A phenylalanine sat in a loop of our target, a few residues along from a helical tryptophan and just ahead of a stretch rich in prolines. That was the site, on DNA polymerase III subunit chi from unclassified Gammaproteobacteria, and facing it was a helical minibinder of 76 residues.

The target: MTRVDFYVLPEGAAPMRFACDMAARILADQLNVHIHADSRADAVALDGMLWTFRDISFLPHALADDRTPDPAPIIIGWLGQAPTTDAVLINLSHELPDFAGGFRRVIEPVAASPEARAESRERYRQYRELGWELSSQQMDQDQGHANL

The starting binder: MSKAERLAEIAAEIEKVKEVIAKLNKKIAELEAKYESGEVSEKEFEKDHKGYVKDRGYWKNKLAFLQAEYEEVAAQ

Every structure and change in binding here was computed, not measured. All mutations were in the binder, each made on the best version so far, the working design.

## Position 62

We begin with K62→I. The lysine hydrogen-bonded to the backbone of target R67 and rested against T68. This mutant was predicted to bind far worse. It could not be placed reliably on the target, so we can only suspect that it missed a hydrogen bond isoleucine's side chain cannot make.

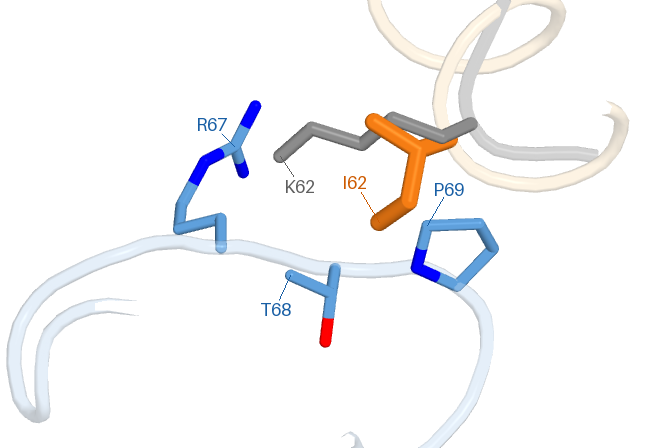
K62→I overlaid on the earlier pose near target R67, T68 and P69, with the old side chain gray, the new orange and the target blue. The close-ups each come from a single predicted structure, whose polar contacts are dashed; the text follows the consensus of the predictions, so the two can differ.

## Position 69

E69→Q neutralized a glutamate that only grazed target R67. Relative to the working design, predicted binding deteriorated sharply. No dependable pose emerged. Attraction to the arginine may have mattered, but so faint a contact explained little.

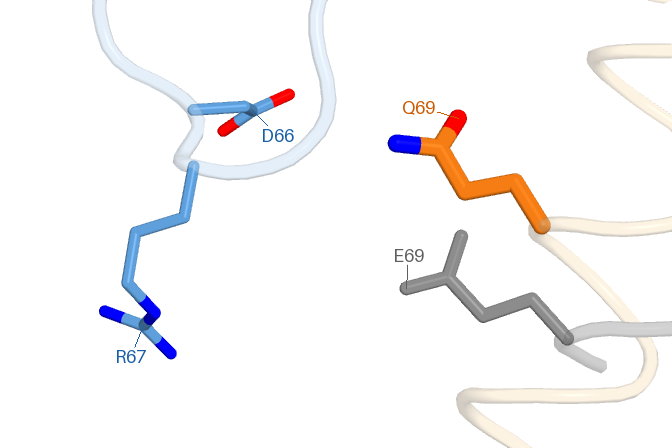
E69→Q beside target D66 and R67.

## Position 27

K27→Q replaced a lysine lying against target F58. The model expected binding to fall steeply. Again the placement was uncertain; perhaps this position needed a long, positively charged side chain.

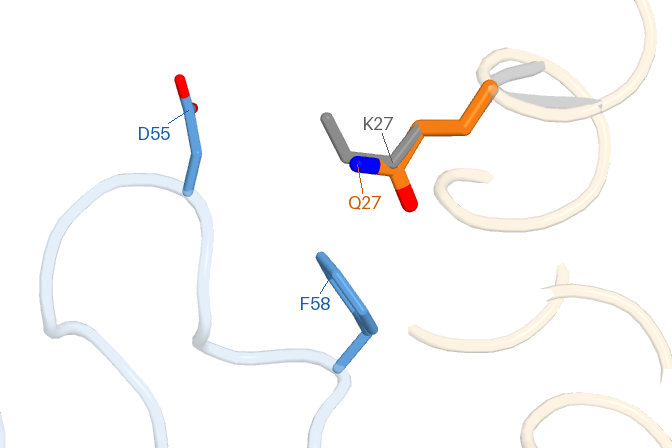
K27→Q overlaid on the earlier pose near target D55 and F58.

## Position 58

Y58→W enlarged a ring that touched target P60, D70 and A72. The mutant was predicted to bind better and became the working design. Tryptophan still met P60 and A72 and hydrogen-bonded to the target backbone at D70 and P71, while binder W59 gained packing against target F58. The broader ring probably fitted this proline-rich surface more fully.

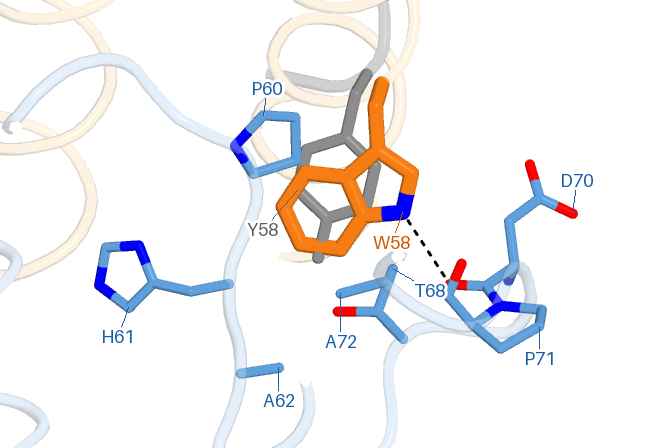
Y58→W among target P60, D70, P71 and A72.

## Position 24

L24→F put a ring where leucine met target F58. Against the working design, computed binding deteriorated. The ring still reached F58, but binder Y52 lost its contact with that residue, which suggested crowding.

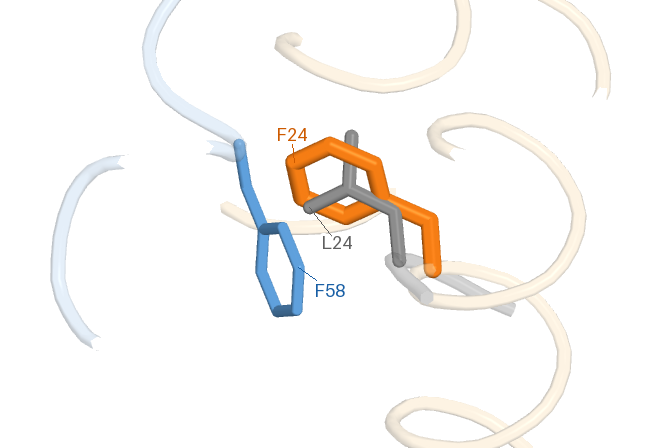
L24→F beside target F58.

## Position 16

K16→F replaced a lysine resting on target W51. The model expected a large fall in binding. Phenylalanine also touched W51, and binder W58 picked up target A62, so the contacts left the loss unexplained.

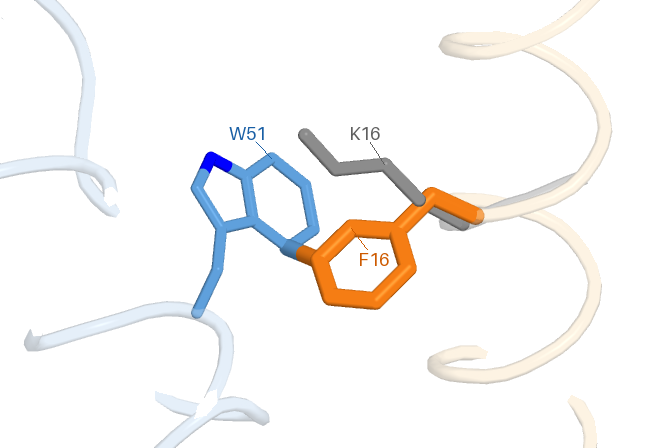
K16→F beside target W51.

## Position 55

D55→I changed an aspartate next to target P60. This mutant bound far worse in the prediction. Isoleucine touched target F58 as well as P60, and binder K62 gained target T68, but binder K23 lost its hydrogen bond to target S57. A side chain branching so near the backbone may have sat awkwardly here.

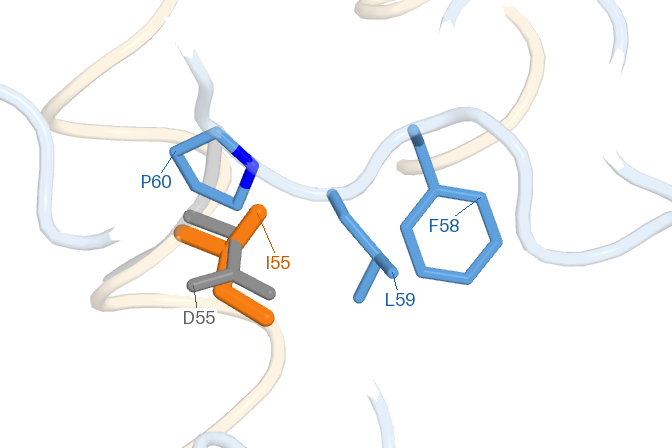
D55→I near target F58, L59 and P60.

## Position 59

W59→M replaced a tryptophan nestled among target W51, F58, L59, P60 and H61 and hydrogen-bonded to the F58 backbone. Predicted binding deteriorated greatly. Methionine reached only P60, and although binder W58 spread its contacts, binder N61 lost its hydrogen bond to target D70. A slender thioether apparently replaced neither the ring's breadth nor its NH donor.

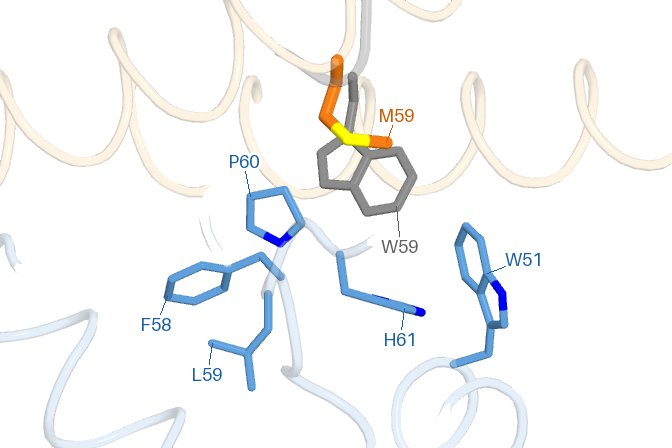
W59→M among target W51, F58, L59, P60 and H61.

## Positions 23, 46 and 65

K23→I, E46→K and F65→L came together. Binder K23 hydrogen-bonded to target S57, binder E46 had no lasting target contact, and binder F65 lay across target R67, T68 and P69. The model expected binding to rise, and all three mutations were carried forward.

The isoleucine now met target F58, the leucine kept target T68 and P69, and the new lysine found no steady partner. Binder V20 and N61 gained target S57 and P69, respectively, and binder K62 hydrogen-bonded to the target R67 backbone again. Hydrogen bonds from binder W58 to target P71 and binder N61 to target D70 disappeared. Nonpolar packing may have outweighed those losses, but no single mutation could be credited.

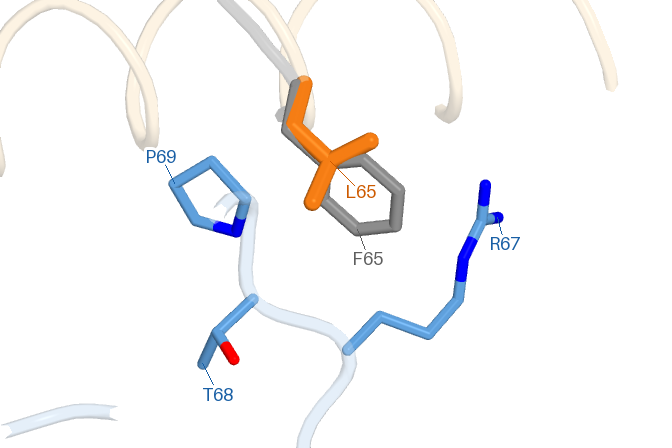
F65→L near target R67, T68 and P69.

## Position 55 again

D55→F placed a ring where aspartate touched target P60. The mutant was predicted to bind about equally and was not kept. Phenylalanine reached target L27, F58, L59 and P60, and binder E69 formed a salt bridge with target R67. More contacts did not mean better predicted binding.

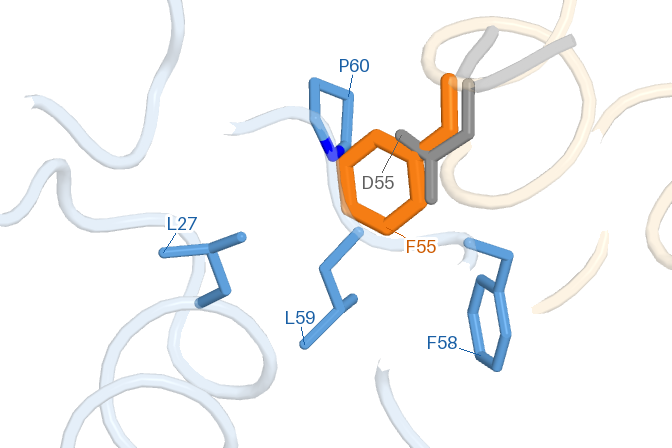
D55→F among target L27, F58, L59 and P60.

## Methionine at 55

D55→M swapped that same aspartate beside target P60 for a flexible chain. Computed binding stayed about level, so aspartate remained. Methionine touched target F58, L59 and P60. Like phenylalanine, it lacks isoleucine's early branch, which might explain the tolerance, though isoleucine was tried on an earlier design.

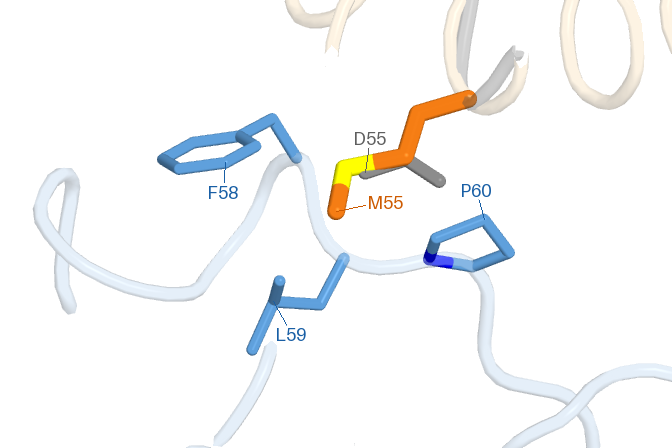
D55→M near target F58, L59 and P60.

## Positions 27, 62 and 65

Next came K27→E, K62→R and L65→I. Binder K27 leaned on target F58, binder K62 hydrogen-bonded to the target R67 backbone and touched P69, and binder L65 covered target T68 and P69. The model expected binding to fall a long way.

The glutamate made no steady contact, and the isoleucine kept only P69. The arginine switched to a salt bridge with target D66 and a hydrogen bond to T68. Binder V20 and I23 also lost target S57 and F58, respectively. Loosening around F58 seemed a plausible cause, but the mutations could not be judged separately.

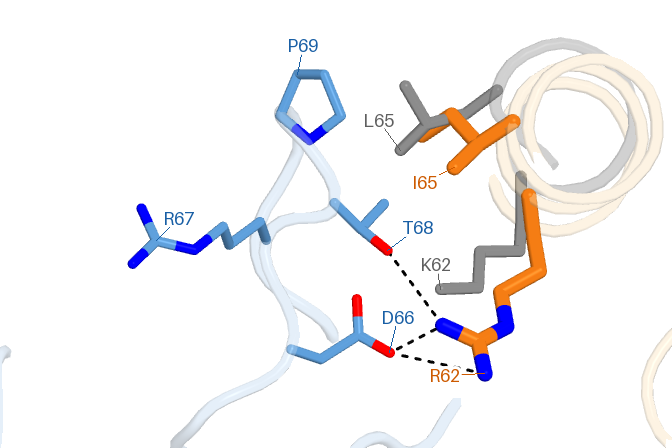
K62→R and L65→I near target D66, R67, T68 and P69.

## Position 20

V20→A trimmed a valine touching target W51, S57 and F58. This mutant was predicted to bind better and became the working design. Alanine touched only W51, so the contacts alone did not explain the gain. It may have eased a tight fit, and alanine generally suits a helix better than valine.

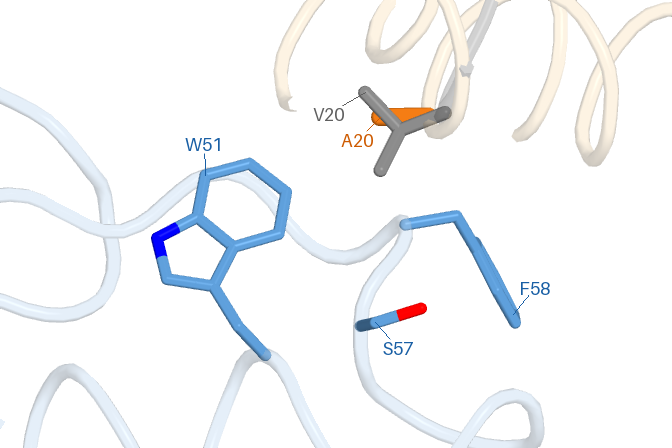
V20→A near target W51, S57 and F58.

## Position 19

E19→Y replaced a glutamate that formed a salt bridge with target R54. Compared with the working design, modelled binding deteriorated severely. Tyrosine settled against target F58, binder K27 lost touch with that ring, and binder A20 shifted from target W51 to F58. The broken charge pair and rearranged packing probably both contributed.

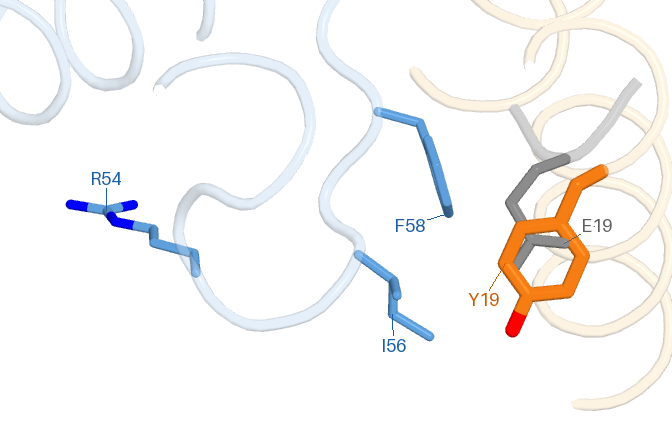
E19→Y near target R54, I56 and F58.

## Arginine at 27

K27→R exchanged the lysine on target F58 for another positive residue. The model expected binding to hold, and lysine stayed. Arginine still touched F58, as binder A20 now did too. With the glutamine and glutamate mutants, this suggested a preference for length and positive charge.

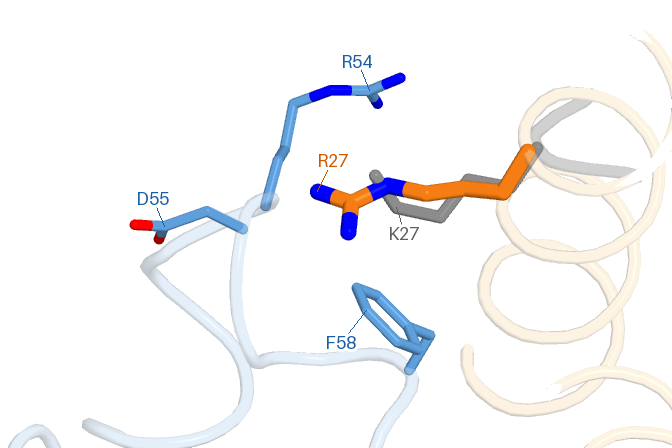
K27→R near target R54, D55 and F58.

## Glutamate at 62

K62→E reversed the charge of the lysine that hydrogen-bonded to the target R67 backbone and touched P69. The mutant was predicted to bind far worse. Glutamate hydrogen-bonded to target T68 but sat near the negative D66, and binder N61 and L65 both lost target P69. Repulsion probably contributed, although binder E13 no longer lay close to target D66. No replacement at 62 was seen to preserve lysine's backbone bond.

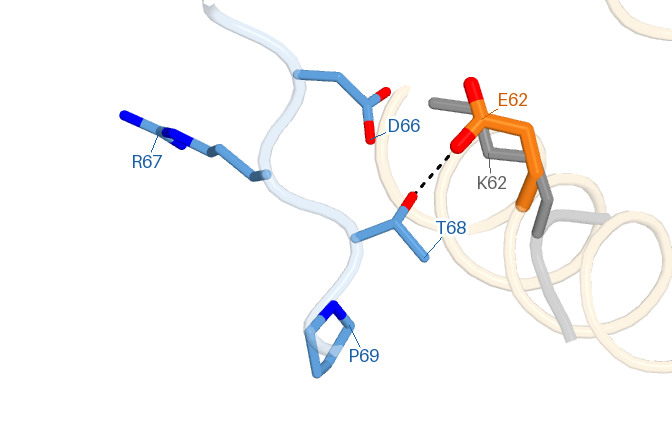
K62→E near target D66, R67, T68 and P69.

## What the predictions favored

The best design carried V20→A, K23→I, E46→K, Y58→W and F65→L. Its interface was modelled with confidence, and it was predicted to bind far better than the start.

Its sequence: MSKAERLAEIAAEIEKVKEAIAILNKKIAELEAKYESGEVSEKEFKKDHKGYVKDRGWWKNKLALLQAEYEEVAAQ

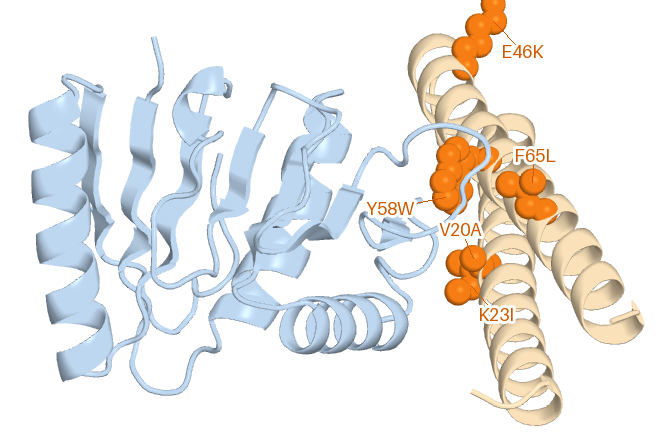
The final complex, with the target pale blue, the binder pale orange and the side chains changed from the start as orange spheres.

So what did this target want? The predictions favored two tryptophans on the binder's second helix: W59 against target W51 and L59 through H61, and W58 along the target's prolines, each hydrogen-bonding to target backbone. Further along that helix, they favored lysine at 62 and glutamate at 69, with leucine at 65 supported only in combination.

On the first helix, they favored lysine at 16 and a small alanine at 20 against target W51, and glutamate at 19 opposite target R54. Around target F58, they favored binder leucine at 24, lysine or arginine at 27 and, again only in combination, isoleucine at 23.

They argued against the aromatics tried at binder positions 16, 19 and 24, isoleucine at 55, a slimmer residue at 59, and giving up the positive charge at 27 or 62. Phenylalanine or methionine at 55 added contacts without any predicted gain.